# Design review: an antibody Fv against a phage protein

Target phage protein: MATQKQVEYVMSLQEQLELEDCEKYTDEQIKAMSHKEVSNVIENYKTSIRNEELYDECMSFGLPNC

Starting Fv: VH: QVQLVQSGAEVKKPGSSVKVSCKASGGILSVFIHSWVRQAPGQGLEWMGWIFPRRRDTNYAQKFQGRVIITADESSNTAYMELNSLKSEDTAVYYCAKLLFFEVEDDDGKHYTNTMIWGQGTMVTVSS VL: DIVLTQTPLSLPVSLGDQASISCRSSQSFLYDNGKSSVHWYLQKPGQSPKLLIYKNSLLESGVPDRFSGSGSGTDFTLKISRVEAEDLGVYFCSQAPEGLTITFGAGTKLELK

Co-folded model of the target and the binder:
Amino acid sequence: MATQKQVEYVMSLQEQLELEDCEKYTDEQIKAMSHKEVSNVIENYKTSIRNEELYDECMSFGLPNC
Amino acid sequence: QVQLVQSGAEVKKPGSSVKVSCKASGGILSVFIHSWVRQAPGQGLEWMGWIFPRRRDTNYAQKFQGRVIITADESSNTAYMELNSLKSEDTAVYYCAKLLFFEVEDDDGKHYTNTMIWGQGTMVTVSS
Amino acid sequence: DIVLTQTPLSLPVSLGDQASISCRSSQSFLYDNGKSSVHWYLQKPGQSPKLLIYKNSLLESGVPDRFSGSGSGTDFTLKISRVEAEDLGVYFCSQAPEGLTITFGAGTKLELK
């Protein structure tokens, strides 16, 4: 089961991603996740945040190899 | 981790339209670029366009400009590719693919690149 | 638009052979002093393409080290030191140089003699 720290981290990542309400997991849904499930969600969210940063850098600088 | 599951095969008549769906699971669709690529039987890969739903940004290959519409629905976590005015030459397997950006460092410093993670494909057959 | 030209289009081999596949990009002047790169995908029969090599030479996780990639400017090469049966299929190079307009080579079919 997800720890309280894991729940809080997922909630903060969803806020950082500025997800729509329909895209977010609820507090209850996160609490019901296994450690493996919540770890996968966290990893996916972190990858998404980094991907968006790289997209912004690529599009803002007009890099040829994007 | 993230999986892309596409809608089933379709048989269409010339002049009609097709709309292929691509549902993301294990991840949030809107925060990635989703690309569409097709492959005619026995032929190579042909890029059609992409969408970045969160940025409301799209880009279409010149060949398909005016015939392709790529959309996304955040509430269903699903992307769509619609191809209009179908011809027999449009018979192909249509793939959606998640575009991943990452940073690579070499002798000249940091550079950006991208790769794709592909859905299973959707066969669209256009015949009389 | 960029054109990626792959050679050969068909490469018949015996298991254990070394294989070499070429990809040439038409856009040489834009990258005269900069870096350009290709990615390599393998499509096995009945499957979607899977990433093997990104940015010319970096192996995707789980890809055996018998695969290697090299190249710069407009000329890029994928090599297999010893072909195994699981390596058979069609190899595509790809490039996304401007505005994420993605280009693929026509493919090279690695097949048994």

The site is mostly helical. The heavy chain's CDR-H1 lies against target L17, L19, E23 and S48, CDR-H2 faces Y55 and the acidic E52 and D56, and CDR-H3 covers N51 and L54. The light chain reaches the target's C-terminal loop around P64.

Fv residues are labelled heavy or light and numbered sequentially along each chain; unlabelled residues belong to the target. All structures and outcomes here are model predictions, untested by experiment. Each design is compared with the reference, the best design up to that point.

## CDR-H3 and the helix around L54

Versus the starting Fv, heavy F101→I is predicted to be the stronger binder. Isoleucine keeps the backbone hydrogen bond to N51 and the packing against L54 and Y55, while heavy W50 and light L100 now reach M59. The smaller side chain may let its neighbours settle closer. This becomes the reference.

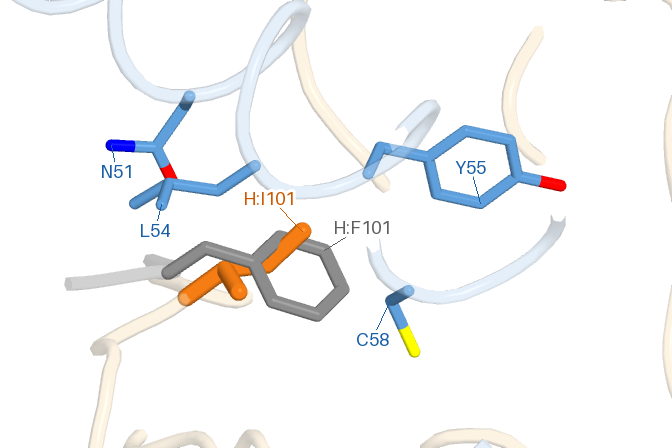
Heavy F101→I beside target N51, L54 and Y55, with the old side chain gray, the new one orange and target residues blue. In every panel, a dashed line is a polar contact in that particular model; the text goes by what most predictions agree on, which may be fewer bonds.

The computed outcome of heavy I28→R + heavy Y112→R is a loss of binding. Heavy R112 forms a salt bridge with E57 but gives up the tyrosine's contacts with L54, C58, F61 and C66. Heavy R28 loses L19, and the pose shifts. Lost nonpolar contact at either position could be responsible.

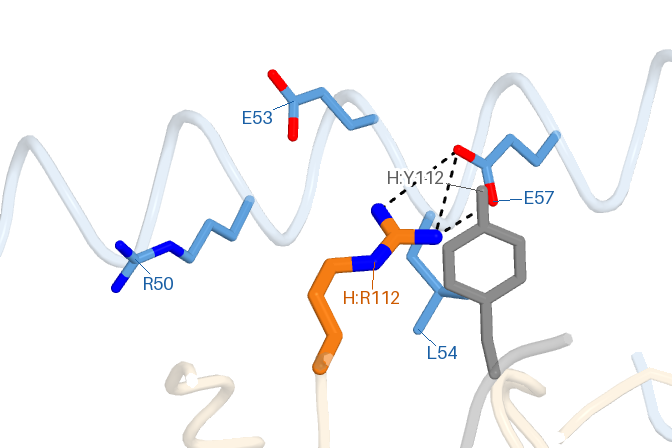
Heavy Y112→R near target L54 and E57, with the old binder laid onto the new pose.

## CDR-H2 and its neighbouring loops

Per the model, heavy R54→K + light G99→L probably boosts affinity. The lysine trades salt bridges with E20 and E23 for ones with E18 and E52, and hydrogen-bonds to the L17 backbone. Where glycine only grazes the target, leucine rests on C58 and pairs its backbone with that of N65. Either may help, and both enter the reference.

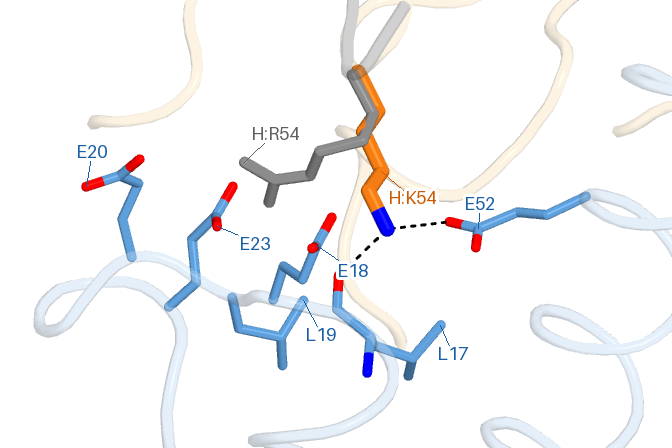
Heavy R54→K among target L17, E18, E20, E23 and E52.

Against that reference, heavy F32→V + heavy K54→Y is predicted to bind far more weakly. Tyrosine still reaches E18 and E52 but cannot pair with their charges, and the bond to L17 disappears. Heavy V32 only brushes S48, replacing a ring with no steady contact. Losing the lysine is the likelier cause, though it is not isolated.

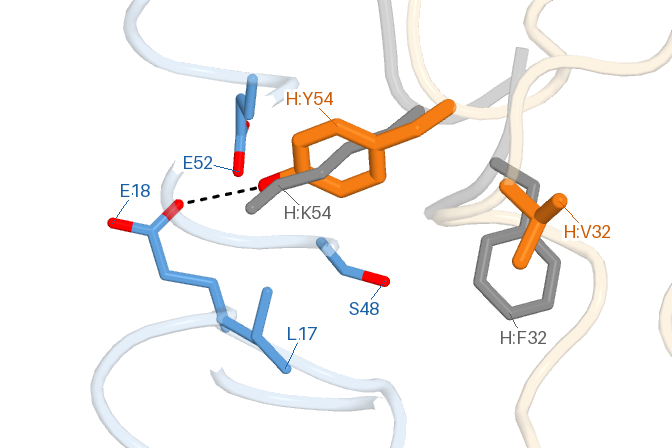
Heavy K54→Y + heavy F32→V with target L17, E18, S48 and E52.

The modelled outcome of heavy I28→V + heavy I33→V is no real change in binding. Heavy V28 still meets L19 and E23, while heavy V33 and heavy I101 lose Y55. New packing of heavy F32 on S48 and heavy E103 on L54 may compensate. The reference stands.

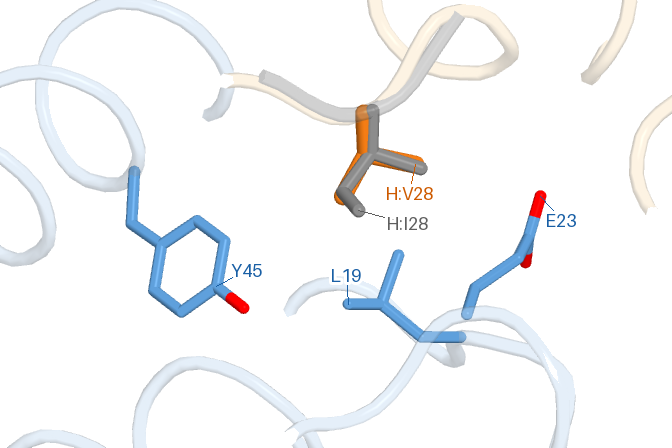
Heavy I28→V beside target L19, E23 and Y45.

Per the model, heavy R55→Y probably lowers affinity. Contact with target Y55 persists, but the salt bridge to D56 becomes a hydrogen bond, and heavy F52 comes away from E52. Either change may be costly in this setting.

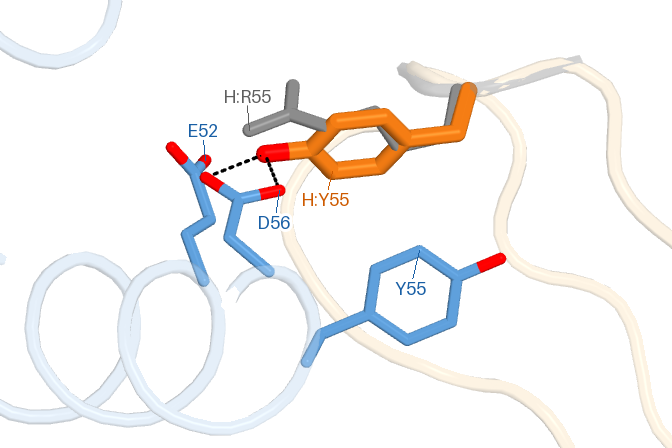
Heavy R55→Y facing target E52, Y55 and D56.

## The surface from S48 to Y55

Versus the reference, heavy I101→V + heavy F102→W + light Y31→H is expected to be the weaker binder. Valine holds N51 and L54 but falls short of Y55. Before and after, heavy 102 only skims L54 and light 31 has no steady contact. The shortened heavy 101 is a plausible but unproven cause.

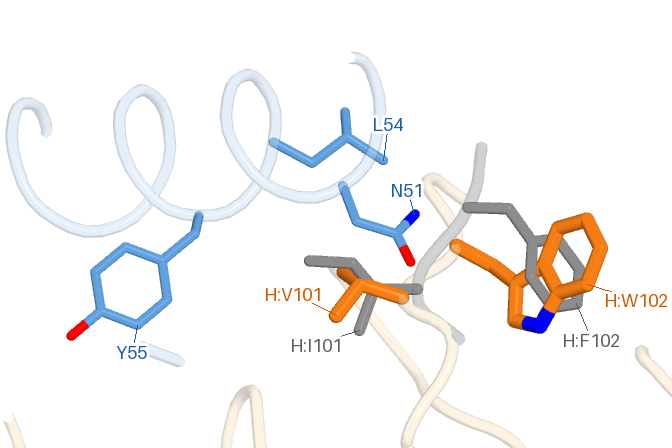
Heavy I101→V + heavy F102→W near target N51, L54 and Y55.

The predicted outcome of heavy F52→Y + heavy R55→K + light P97→L is essentially unchanged binding. Heavy Y52 keeps Y55 but loses E52, which heavy K55 picks up in a salt bridge alongside D56. Light 97 stays marginal, and heavy Y112 loses L63 and N65. Gains and losses may cancel, and none of these mutations is adopted here.

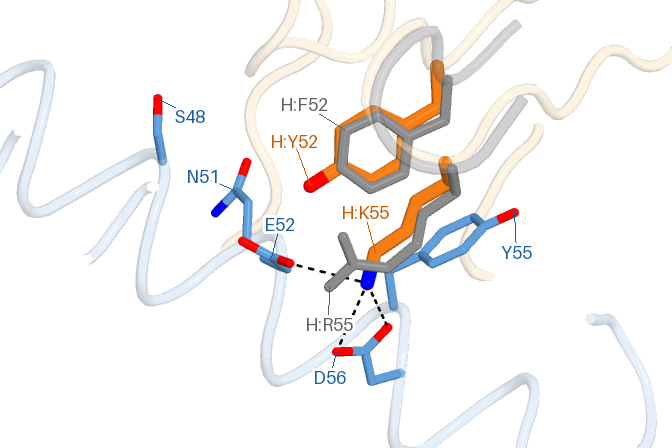
Heavy R55→K + heavy F52→Y with target E52, Y55 and D56.

Per the model, heavy V31→L + heavy F52→Y + heavy R55→K probably raises affinity. Leucine extends valine's contacts with L17 and S48 to L19 and Y45, and its backbone hydrogen-bonds to S48. Heavy F32 gains N44 and T47. The CDR-H2 pair makes the same contacts as in the previous design, which points to the leucine, although light 97 also differs between them. All three mutations join the reference.

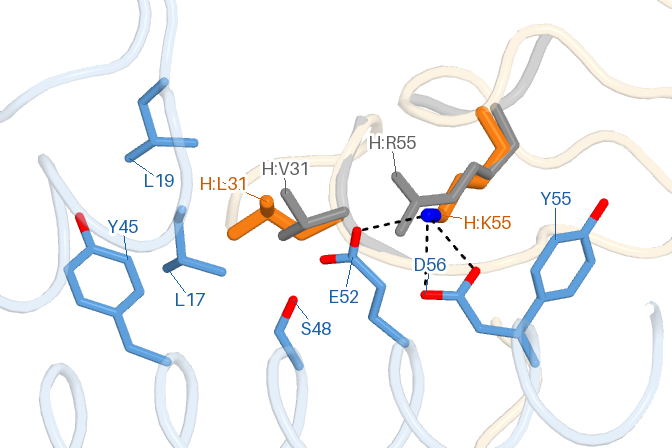
Heavy V31→L + heavy R55→K with target L17, L19, Y45, S48, E52 and D56.

## The rim and the acidic patch

Heavy G109→D is predicted to bind more weakly than this reference. Neither residue holds a target contact, yet heavy F32 loses N44, T47 and S48 while heavy K110 pairs with E57. The effect looks indirect, perhaps through a loop shape that glycine permits.

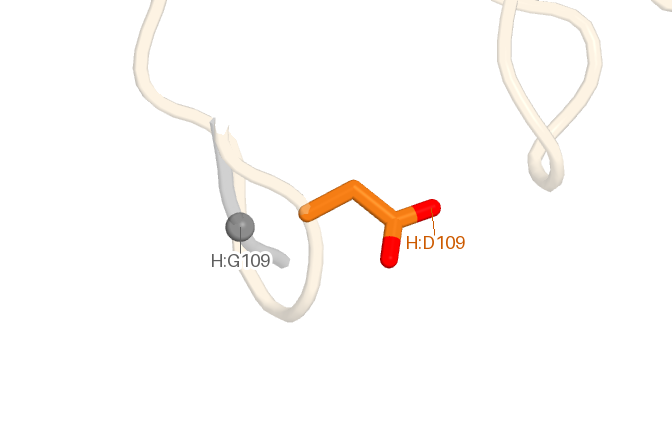
Heavy G109→D, with the old binder laid onto the new pose and no target residue close enough to draw.

The computed outcome of heavy K55→Y + heavy F102→L is no real change in binding. Tyrosine gives up the salt bridges to E52 and D56 but hydrogen-bonds to E52 and retains the packing; heavy 102 loses only a glancing contact. A charge at heavy 55 thus seems dispensable in some settings. The reference is retained.

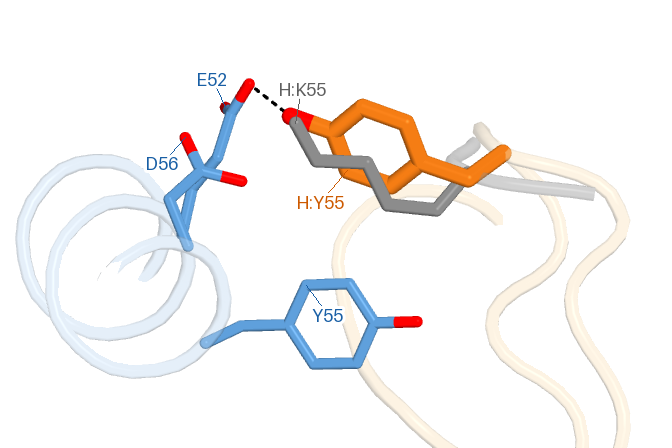
Heavy K55→Y facing target E52, Y55 and D56.

Per the model, heavy L29→I + heavy K110→Y + light P97→L probably lowers affinity sharply. None of these positions makes a firm contact before or after, so their own contacts do not explain the drop. Elsewhere, heavy F32 loses N44, T47 and S48, and heavy E103 approaches the like-charged E57.

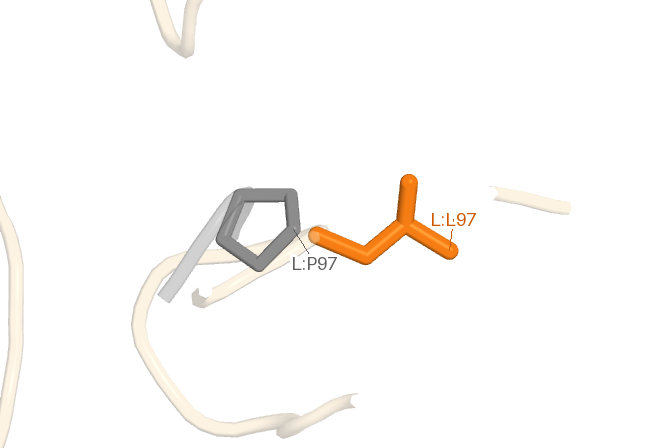
Light P97→L, with no target residue close enough to draw.

## The light chain and the target's C-terminal loop

Versus the reference, heavy I101→V + light Y31→V + light L99→F is modelled as the weaker binder. Phenylalanine adds Y55, M59 and C66 to leucine's contact with C58. However, light V31 loses the tyrosine's hydrogen bond to N65, and heavy positions 33, 50 and 101 all lose Y55. The cost cannot be assigned to one mutation.

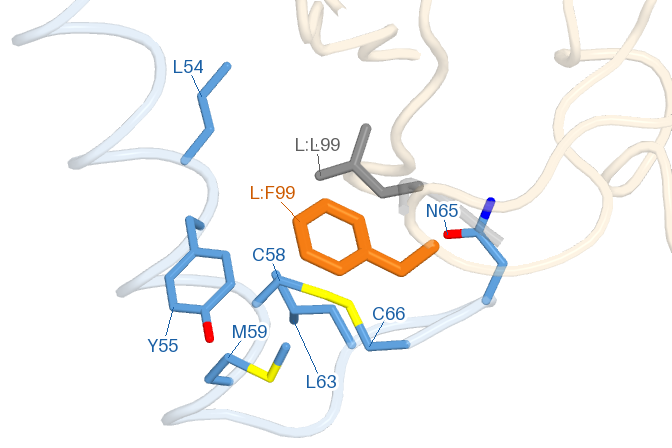
Light L99→F among target Y55, C58, M59, N65 and C66.

The expected outcome of heavy S30→R + heavy K55→V + light D32→E is a loss of binding. Heavy R30 turns a hydrogen bond with E23 into a salt bridge, heavy V55 forfeits the charge pairs with E52 and D56, and light 32 loses a faint touch on P64. Heavy L31 also lifts off Y45 and S48, which may contribute.

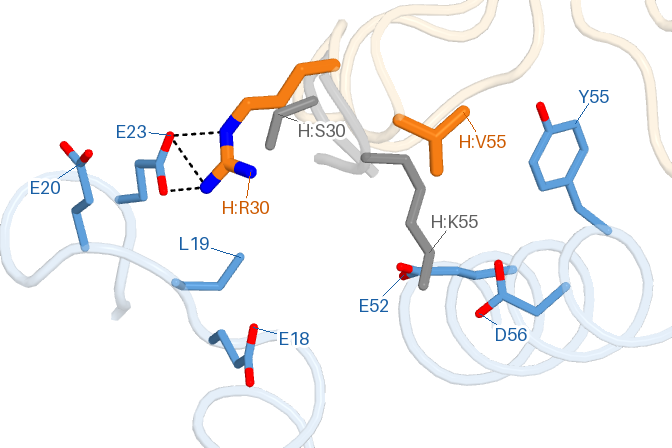
Heavy K55→V + heavy S30→R with target E23, E52, Y55 and D56.

Per the model, light D32→F + light L99→F probably reduces affinity. Light F32 gains N65, and light F99 again spreads over Y55, M59 and C66, its backbone bond moving from N65 to P64. Heavy Y112 loses L63, and heavy E103 nears E57. The added bulk may disturb more than it contributes.

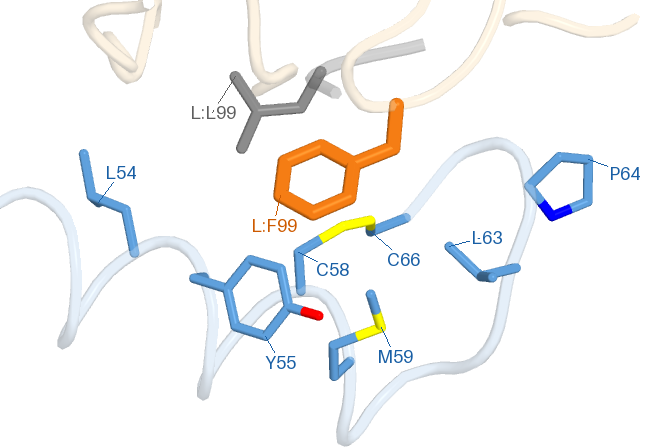
Light L99→F among target Y55, C58, M59, P64 and C66.

## CDR-H1 and the patch around L19

Heavy I28→D is predicted to bind about as well as the reference. Aspartate abandons L19, E23 and Y45 and only grazes N44. Heavy S30 loses E23 and heavy L31 loses L17 and L19, while heavy K54 gains packing on L17. The contacts do not explain this tolerance. Isoleucine stays.

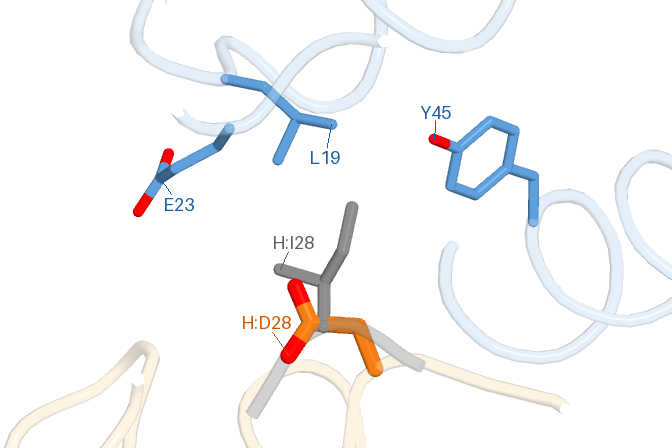
Heavy I28→D near target L19, E23 and Y45.

The modelled outcome of heavy L31→M is a loss of binding. Methionine touches the same residues but lacks the backbone bond to S48, and heavy I28, heavy S30 and heavy F32 lose Y45, E23 and N44 respectively. Leucine's length and branching together may seat the loop better.

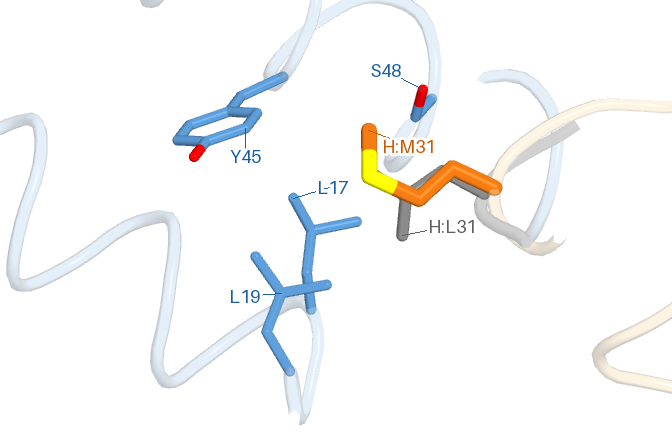
Heavy L31→M against target L17, L19, Y45 and S48.

## The whole interface

The best design carries heavy V31→L + heavy F52→Y + heavy R54→K + heavy R55→K + heavy F101→I + light G99→L, and is predicted to bind far better than the starting Fv.

Its sequence: VH: QVQLVQSGAEVKKPGSSVKVSCKASGGILSLFIHSWVRQAPGQGLEWMGWIYPKKRDTNYAQKFQGRVIITADESSNTAYMELNSLKSEDTAVYYCAKLLIFEVEDDDGKHYTNTMIWGQGTMVTVSS VL: DIVLTQTPLSLPVSLGDQASISCRSSQSFLYDNGKSSVHWYLQKPGQSPKLLIYKNSLLESGVPDRFSGSGSGTDFTLKISRVEAEDLGVYFCSQAPELLTITFGAGTKLELK

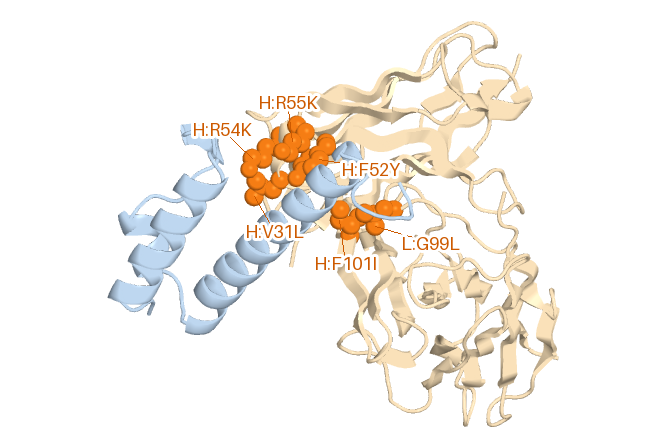
The final complex, with the target pale blue, the binder pale orange and side chains that differ from the start as orange spheres.

The predictions favor medium-sized, branched nonpolar side chains: isoleucine at heavy 101 against L54 and Y55, leucine at heavy 31 by Y45 and S48, and leucine at light 99 on C58. Single mutations support the first two choices. The third arrives together with lysine at heavy 54, which pairs with E52 and bonds to the L17 backbone.

Around these, the favored design keeps aromatic rings at heavy 50 and heavy 52 on Y55, and tyrosines at heavy 112 and light 31 along the C-terminal loop. Lysine suits heavy 55, opposite E52 and D56, though tyrosine can be tolerated there. Heavy 28 accepts valine or aspartate.

The predictions argue against methionine at heavy 31 and aspartate at heavy 109. From combined mutations only, they also disfavor tyrosine at heavy 54, valine at heavy 101, arginine at heavy 112 and phenylalanine at light 99. Extra contacts do not guarantee better predicted binding, and loop positions away from the target are not automatically safe to change.